# Fitting an antibody to a loop and helix of a DUF2783 protein

How does an antibody grip a surface that is partly oily and partly acidic? This site on a DUF2783 domain-containing protein from Pseudomonadota joins a loop bearing leucine, proline and polar residues to a helix bearing aspartate and tyrosine. A binder must cover nonpolar atoms while offering partners to the polar groups it takes away from water.

Target: MAKLILSPNLEDADGFYEALLNVHEGLEDEETHALNARLVLVLANHIGNNEILADAIAASAEALKSR

Starting antibody Fv: VH: QVQLVQSGAEVKKPGSSVKVSCKASGGTIFVNAISWVRQAPGQGLEWMGWIYSVAVARNYAQKFQGRVIITADESSNTAYMELNSLKSEDTAVYYCAKITAKSGGDDSGYAIQRLDIWGQGTMVTVSS VL: DIVLTQTPLSLPVSLGDQASISCRSSQSLLDSNGNSYLHWYLQKPGQSPKLLIYKVSNRASGVPDRFSGSGSGTDFTLKISRVEAEDLGVYFCSQVNEDDRFTFGAGTKLELK

Here is the predicted structure of the unmutated complex.
């Protein structure tokens, strides 16, 4: 059964995070939201599995509540 | 390369709490999972738990559930391990260590995790 | 919990000897692809543990080729072909299960006779 992975799974976590921060450099808030929305959908298309995607949405929404 | 530097030694009384810090450099704690492992004098290694902040995920060893709280502060790039209701058997060196993730694309769902970078250790002594 | 049993607990050697350390798991560590997620750490006196071997037989960066790991399922072995003074210390085997929980063996102390 496909399962959302919430343990470490990135091959080069620091390299990816740096690339992500760099592409946001100098963006206005509206541009940042647009970039992130597109990135989310590109990654979601690669994952493809609706149960995993739904679980990812739920986990992300739950993180907001713990603020 | 990631480096982990821990807070200094502590002496505590039974019943109190301790909070050990683990500051990362050369890497970002938000996207790197940090594990905590302890070693009582003359004893082996005992895994306590880990935190993976980007996934909002924590995992604790059953022995420590209810007594250990592992947290991270992204702004200071620091992880913390707090152990409550201290007893003399909690006297140990406490280590933080970075977890190396499995490669992506493995359909097994099983993580091939290992502890590749370790902090220098923090001696916690619990005595009356 | 998966229990790892190391033998021997103490291994006295002379420099230049071959050393062999066993780790036995209470249950199979084989995944569906035939891999076993068993790792070895070395803790030298007064130091933090350091990763030595991962996934049974893969040497970590900077680990000399005199170290080798083997085994599958429940029985695993770490071998040192020619012990040097820098190899002295305590060796731990470790595993991570499907719930992402770690356990360690009790350790094997490699020491001079």
């Amino acid at each position: 059964m496909a399962k959302l992975i919430l343990s470490p799974n990135l091959e080069d976590a620091d390299g990816f995070y740096e690339a992500l921060l760099n592409v946001h450099e100098g963006l206005e808030d509206e541009e940042t939201h647009a970039l992130n929305a597109r990135l989310v959908l590109v990654l979601a298309n690669h994952i493809g599995n609706n149960e995993i995607l739904a679980d990812a949405i739920a986990a992300s929404a739950e993180a907001l509540k713990s603020r | 390369q990631v480096q982990l530097v821990q807070s200094g030694a502590e002496v505590k009384k039974p019943g109190s709490s301790v909070k050990v810090s683990c500051k990362a450099s050369g890497g970002t704690i938000f996207v790197n999972a940090i594990s905590w492992v302890r070693q009582a004098p003359g004893q082996g290694l005992e895994w306590m738990g880990w935190i993976y902040s980007v996934a909002v995920a924590r995992n604790y060893a059953q022995k420590f559930q209810g007594r250990v709280i592992i947290t991270a502060d992204e702004s200071s790039n620091t992880a913390y391990m707090e152990l409550n209701s201290l007893k003399s058997e909690d006297t140990a060196v406490y280590y933080c260590a970075k977890i190396t993730a499995k490669s992506g694309g493995d359909d097994s769902g099983y993580a091939i995790q290992r502890l590749d970078i370790w902090g220098q250790g923090t001696m916690v002594t619990v005595s009356s | 919990d998966i229990v790892l049993t190391q033998t021997p607990l103490s291994l006295p050697v002379s420099l230049g000897d071959q050393a062999s350390i066993s780790c036995r798991s209470s249950q199979s560590l084989l995944d569906s692809n035939g891999n076993s997620y068993l790792h070895w750490y070395l803790q030298k006196p007064g130091q933090s543990p350091k990763l030595l071997i991962y996934k049974v037989s893969n040497r970590a960066s900077g680990v000399p080729d005199r170290f080798s790991g083997s085994g599958s399922g429940t029985d695993f072995t770490l071998k040192i072909s020619r012990v040097e003074a820098e190899d002295l210390g305590v060796y731990f085997c470790s595993q991570v299960n499907e719930d992402d929980r770690f356990t360690f063996g009790a350790g094997t102390k490699l020491e001079l006779k």

H: and L: mark the antibody's heavy and light chains, each numbered sequentially, and unprefixed residues belong to the target. All structures and outcomes here are computed predictions about the interface, not measurements.

## H:T28S, H:V56F, H:A101V

Problem: In your opinion, do these mutations push predicted affinity up or down?

Solution: Up, and all three carry forward. H:Ser28 preserves the backbone hydrogen bond to Asp14 and the contact with Tyr17. The larger H:Phe56 and H:Val101 keep their partners, Ala63 for the former and Pro8 and Asn9 for the latter. Fuller packing may help, but no mutation earns individual credit.

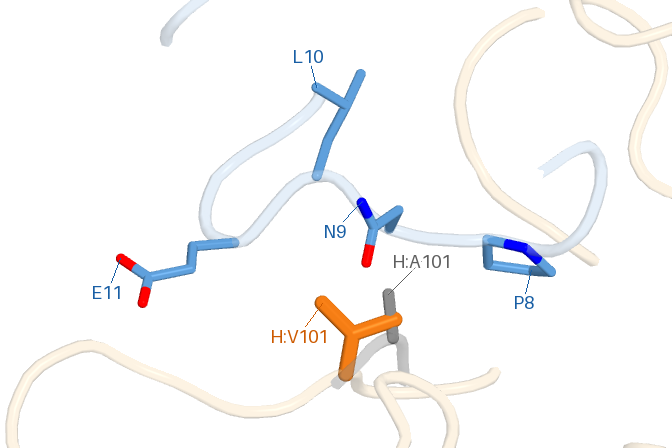
H:A101V, with the old side chain gray, the new one orange, and target Pro8, Asn9, Leu10 and Glu11 blue. Each close-up shows one of several predicted models, with close polar atoms joined by dashes; only those that persist from model to model count as bonds in the text.

## H:N32M

Problem: True or false: H:N32M would boost affinity.

Solution: False; predicted affinity falls sharply, so the asparagine stays. H:Asn32 hydrogen-bonds to Asp14, whereas this candidate finds no reliable placement. Methionine's side chain has no donor to offer a carboxylate, which probably explains the loss.

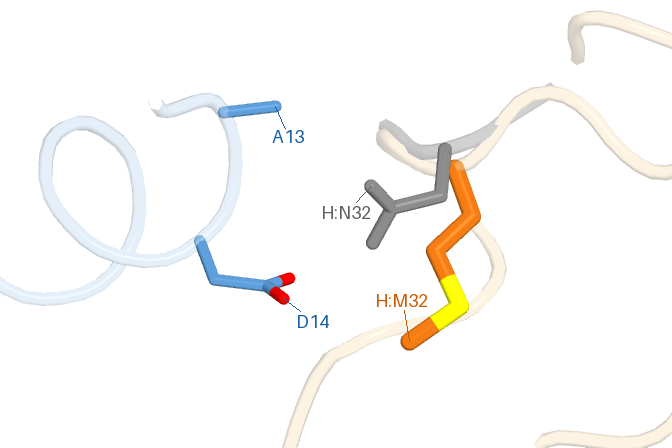
H:N32M beside Ala13 and Asp14.

## H:F30W, H:Y52M, H:F56L

Problem: If I introduce these mutations, does binding go down?

Solution: Yes, predicted binding drops steeply, and we discard them. The original rings rest on Tyr17, Leu6 through Pro8, and Ala63, respectively. With all three changed, no trustworthy complex emerges, and we cannot apportion blame.

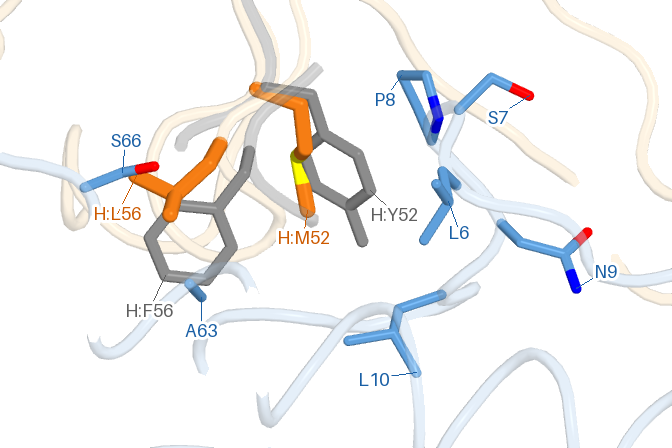
H:Y52M and H:F56L with Leu6 through Leu10, Ala63 and Ser66.

## H:G27P

Problem: Is H:G27P predicted to improve on the best design so far?

Solution: No, it is roughly equal, and glycine stays. Either residue only grazes Asp14, suggesting that this edge of the interface tolerates a stiffer backbone.

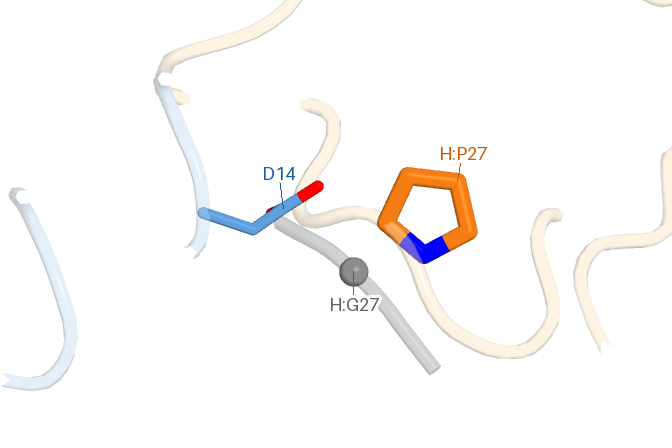
H:G27P near Asp14.

## H:F56A, H:G104A, H:Y110R

Problem: What do these mutations do to binding?

Solution: They enhance predicted binding and are kept. Yet H:Ala56 merely brushes Ala63, where phenylalanine packed, and H:Ala104 loses glycine's backbone hydrogen bond to Glu11. Neither H:Tyr110 nor H:Arg110 holds steadily to the target. These contacts do not explain the gain.

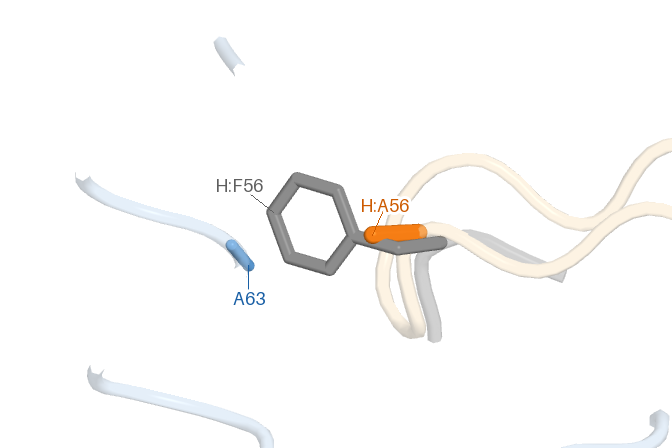
H:F56A beside Ala63.

## H:S28E, H:V101L, H:A111K

Problem: Which way would you say this candidate moves predicted affinity?

Solution: Down, so it is set aside. H:Glu28 and H:Leu101 retain their predecessors' contacts. H:Lys111 leans on Glu11, whereas alanine skimmed Pro8 and Asn9, and H:Ser103 loses its backbone hydrogen bond to Glu11. That loss, or a new negative charge near Asp14, may be the cost.

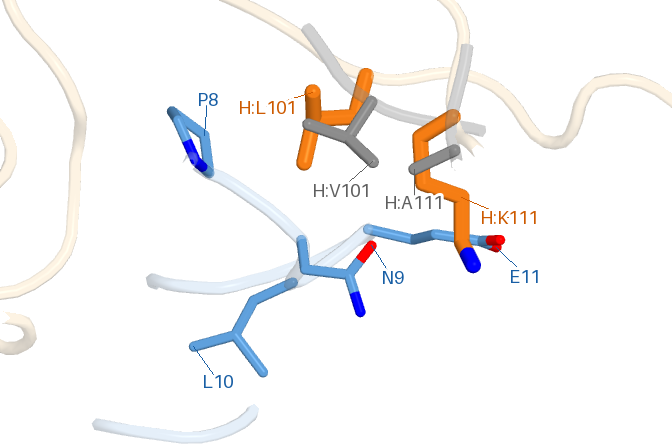
H:V101L and H:A111K with Pro8 through Glu11.

## H:A33L, H:W50I, H:A55M

Problem: True or false: this trio would raise affinity.

Solution: False; modelled affinity plunges, and none is kept. Beforehand, H:Ala33 meets Pro8, H:Trp50 covers Ser7 and Pro8, and H:Ala55 meets Leu6. Afterward, the binding geometry is uncertain. Enlarging both alanines while removing a broad ring plausibly spoils the fit around the target loop.

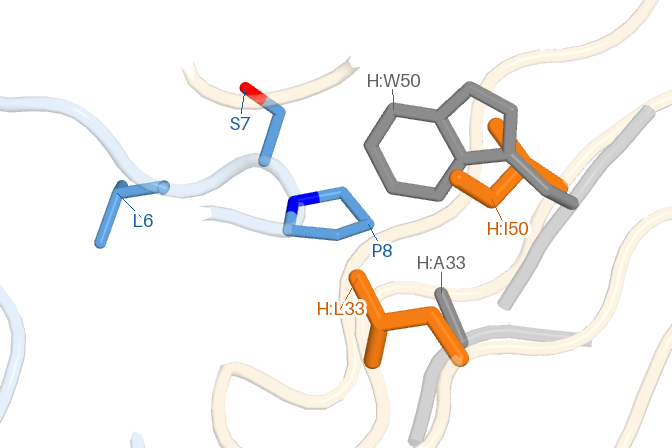
H:W50I and H:A33L, laid onto the earlier design's pose, with Leu6, Ser7 and Pro8.

## H:G27N, H:I99Y, L:D100Q

Problem: If I make these substitutions, does binding weaken?

Solution: Yes, predicted binding drops, and we leave them behind. H:Asn27, like glycine, hardly reaches Asp14. H:Tyr99 gives up isoleucine's packing on Pro8, and L:Gln100 touches Ser7 without aspartate's hydrogen bond. H:Ala111 gains contact with Asn9, but backbone bonds from H:Ser28 to Asp14 and H:Ser103 to Glu11 disappear. The losses seem to dominate.

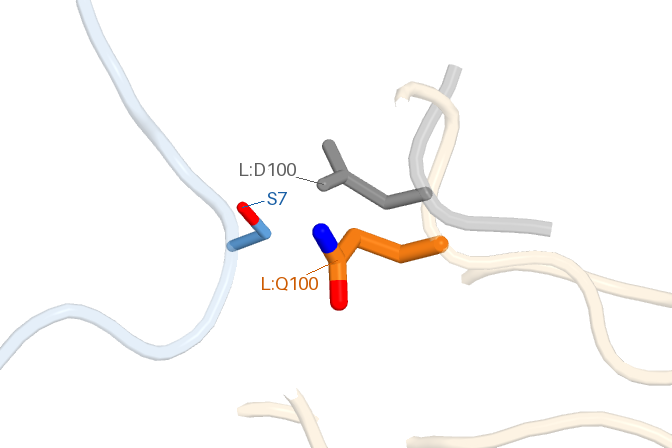
L:D100Q beside Ser7.

## H:G27P, H:K102V, H:G105N

Problem: Would you expect this candidate to beat the best design so far?

Solution: Yes, it is a predicted improvement, and we adopt it. H:Pro27 still grazes Asp14, and H:Val102 loses lysine's faint touch on Glu11. Unlike glycine, H:Asn105 engages the target, packing against Ile5 and making a backbone hydrogen bond to Asn9.

Nearby, H:Val101 and H:Ala104 settle against Glu11, and H:Ala104 takes over H:Ser103's backbone bond to it, while H:Ser28 loses its bond to Asp14. A closer loop-to-loop fit may explain the combined gain.

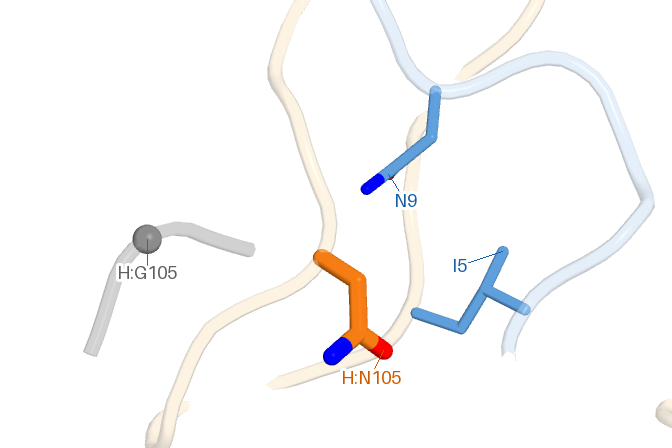
H:G105N with Ile5 and Asn9, the old binder laid onto the new pose.

## H:S28G, H:N32F, H:Y52S

Problem: What is your view: does predicted affinity rise or fall?

Solution: It falls a long way, so nothing carries forward. H:Gly28 lets go of Tyr17, H:Phe32 trades the Asp14 hydrogen bond for contact with Ala13, and H:Ser52 only brushes Leu6, where tyrosine covered Leu6 through Pro8. The antibody shifts, parting H:Val31 from Ala13 and Tyr17 and H:Ala55 from Leu6. Its hold on both helix and loop appears to loosen.

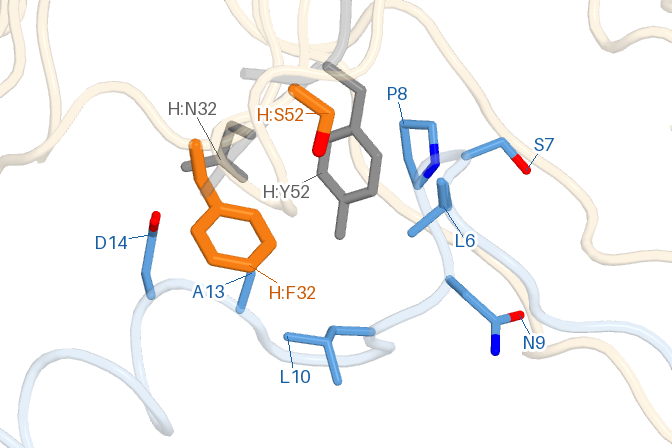
H:Y52S and H:N32F with Leu6 through Leu10, Ala13 and Asp14.

## H:I99F, H:A111S, L:D100Q

Problem: True or false: these mutations would strengthen binding.

Solution: False; predicted binding is far weaker, and they are dropped. Originally, H:Ile99 presses on Pro8, H:Ala111 skims Pro8 and Asn9, and L:Asp100 hydrogen-bonds to Ser7. The candidate cannot be placed confidently, perhaps because a ring fits poorly beside Pro8 and Ser7 loses its charged partner.

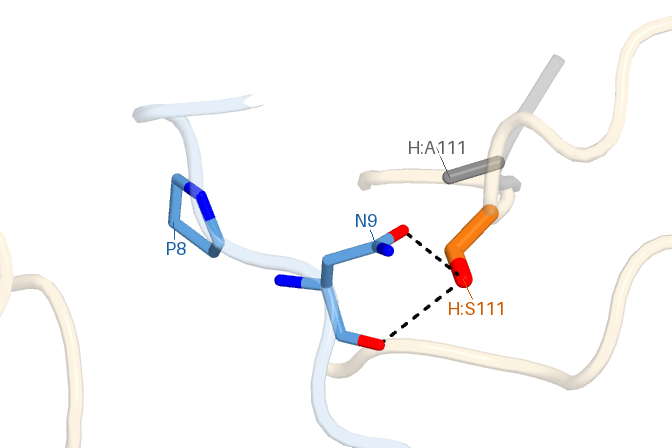
H:A111S near Pro8 and Asn9.

## H:Y52L, H:V101A, H:Q113N

Problem: If I shrink these side chains, does binding go down?

Solution: Yes, predicted binding drops heavily, so the originals remain. H:Tyr52 and H:Val101 together span Leu6 through Glu11, while H:Gln113 touches Pro8 and hydrogen-bonds to its backbone. The smaller replacements yield no dependable complex, possibly because they fall short of these partners.

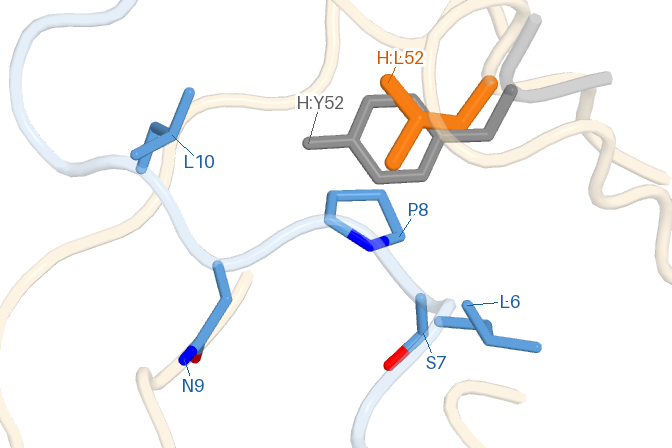
H:Y52L with Leu6 through Leu10.

## H:N32Q, H:A104S, L:D100G

Problem: Is this candidate predicted to surpass the best design so far?

Solution: No, it is a large step backward and is discarded. Each position loses its hydrogen bond: H:Gln32 to Asp14, H:Ser104 to Glu11 and L:Gly100 to Ser7. H:Tyr52 also leaves Leu6, and H:Asn105 leaves Ile5 and Asn9. A new salt bridge from H:Lys98 to Asp14 and a bond from H:Ser103 to Glu11 apparently cannot compensate. Glutamine keeps asparagine's amide, so length seems to matter too.

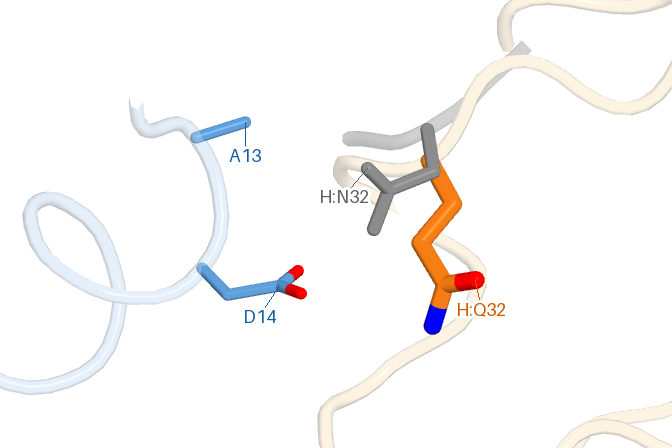
H:N32Q beside Ala13 and Asp14.

## H:A55P, H:A104M, L:D100E

Problem: Can you explain how this combination affects binding?

Solution: It severely impairs predicted binding and is not kept. The original residues meet Leu6, Glu11 and Ser7, respectively, but their replacements give no convincing bound structure. Proline may distort its loop, or the longer side chains may lack room.

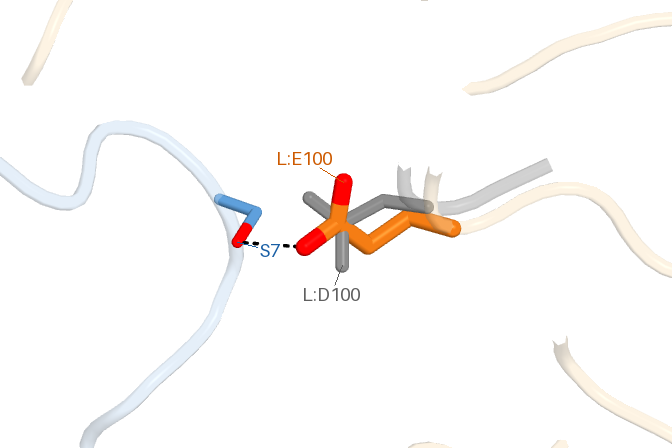
L:D100E beside Ser7.

## H:Y52L, H:S103G, H:A111L

Problem: Do you think these mutations push predicted affinity up or down?

Solution: Far down, and we pass over them. H:Ser103 and H:Ala111 touch the target only lightly, whereas H:Tyr52 lies across Leu6 through Pro8. The lost ring is a natural suspect, but the candidate's placement is unresolved, and the other mutations may contribute.

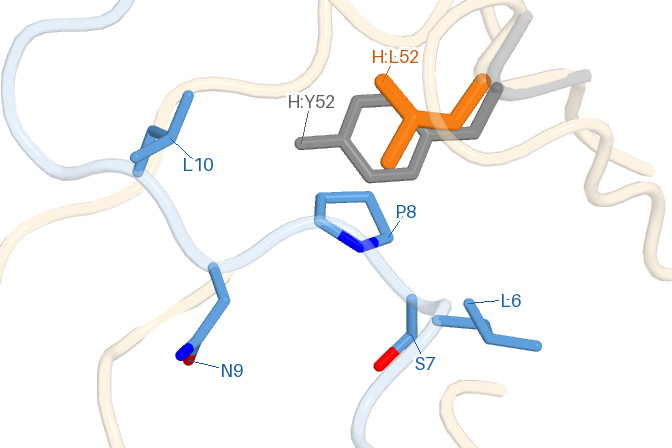
H:Y52L alongside the target loop from Leu6 to Leu10.

## H:S103P

Problem: True or false: H:S103P would boost affinity.

Solution: False; computed affinity declines greatly, so serine stays. Proline packs against Glu11, which serine only grazes, and backbone bonds form from H:Ser28 to Asp14 and H:Ala111 to Asn9. However, H:Val101 and H:Ala104 lose their hold on Glu11, including the latter's backbone bond. Proline's constrained backbone probably disrupts a more valuable arrangement than it creates.

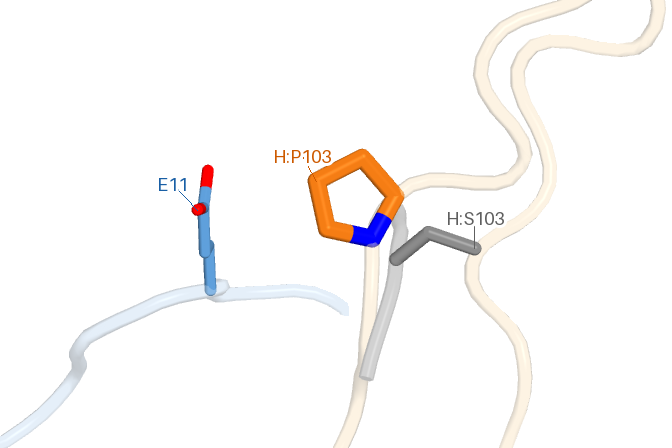
H:S103P beside Glu11.

## H:Y52H, H:K98E, H:A104V

Problem: If I introduce this trio, does binding decrease?

Solution: Yes, predicted binding drops sharply, and the trio is rejected. No credible complex forms, leaving several possible causes. Histidine offers Leu6 through Pro8 a smaller ring, glutamate replaces a positive charge near acidic Asp14, and branched valine may disturb the backbone bond to Glu11.

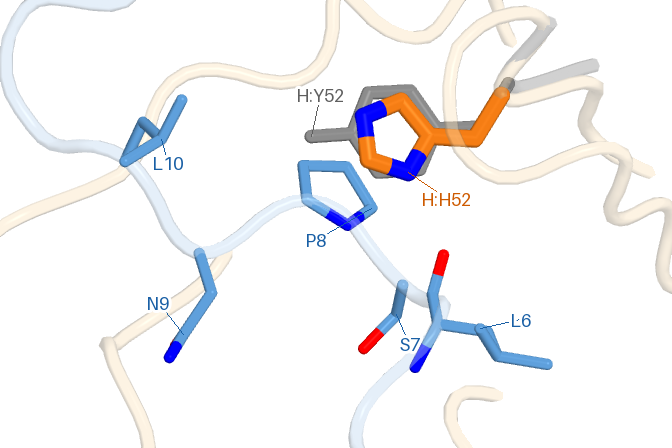
H:Y52H with Leu6 through Leu10.

## H:R114I

Problem: What does H:R114I do to binding?

Solution: It enhances predicted binding and is kept. Neither arginine nor isoleucine makes lasting contact with the target, but H:Ser28 regains its backbone hydrogen bond to Asp14. The effect is presumably indirect, perhaps through loop shape.

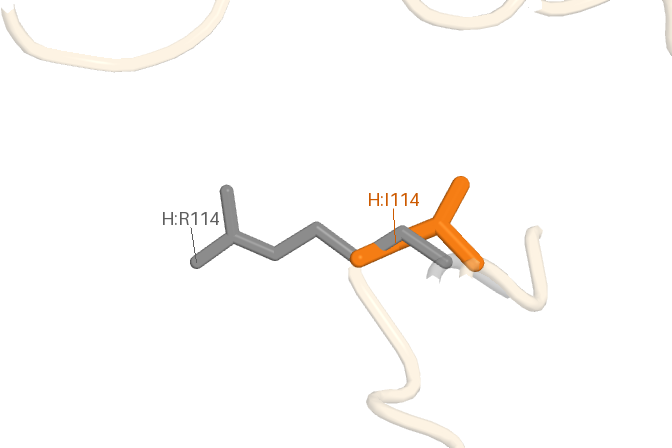
H:R114I, with no target residue close enough to be drawn.

## What this target wants from a binder

The best design overall carries H:G27P, H:T28S, H:V56A, H:A101V, H:K102V, H:G104A, H:G105N, H:Y110R and H:R114I. It is predicted to bind far better than the starting antibody, with a confidently modelled interface.

Final design: VH: QVQLVQSGAEVKKPGSSVKVSCKASGPSIFVNAISWVRQAPGQGLEWMGWIYSVAAARNYAQKFQGRVIITADESSNTAYMELNSLKSEDTAVYYCAKITVVSANDDSGRAIQILDIWGQGTMVTVSS VL: DIVLTQTPLSLPVSLGDQASISCRSSQSLLDSNGNSYLHWYLQKPGQSPKLLIYKVSNRASGVPDRFSGSGSGTDFTLKISRVEAEDLGVYFCSQVNEDDRFTFGAGTKLELK

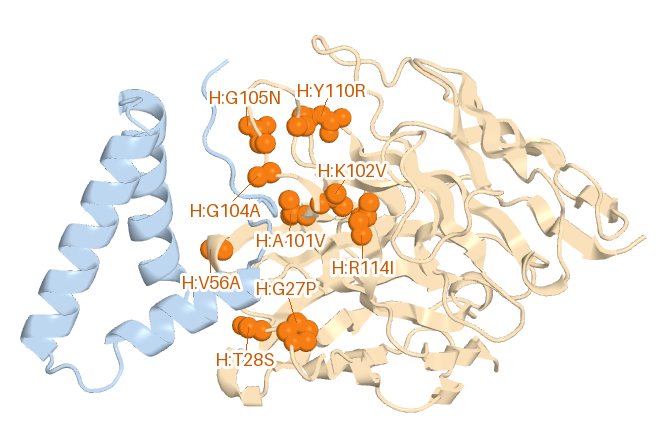
The final complex, with the target pale blue, the antibody pale orange and side chains that differ from the start as orange spheres.

At the target helix, the predictions favor a short hydrogen-bond donor, H:Asn32, facing Asp14. Around it, H:Ser28, H:Phe30 and H:Val31 pack against Tyr17, which also hydrogen-bonds to framework residue H:Glu74.

Along Leu6 through Pro8, they favor aromatic H:Trp50 and H:Tyr52, small H:Ala33 and H:Ala55, and aliphatic H:Ile99. L:Asp100 and H:Gln113 supply polar partners for Ser7 and the Pro8 backbone. Toward Asn9 and Glu11, they favor compact H:Val101 and H:Ala104, with H:Asn105 also reaching Ile5. These loop preferences come from combined mutations, so each is tentative.

The predictions argue against replacing H:Asn32 or putting proline at H:103. Less directly, they discourage replacing H:Tyr52 or L:Asp100, placing a ring at H:99, or enlarging H:Ala104. They favor keeping that close fit intact while exploring positions outside direct contact, such as H:114, where isoleucine does better than arginine.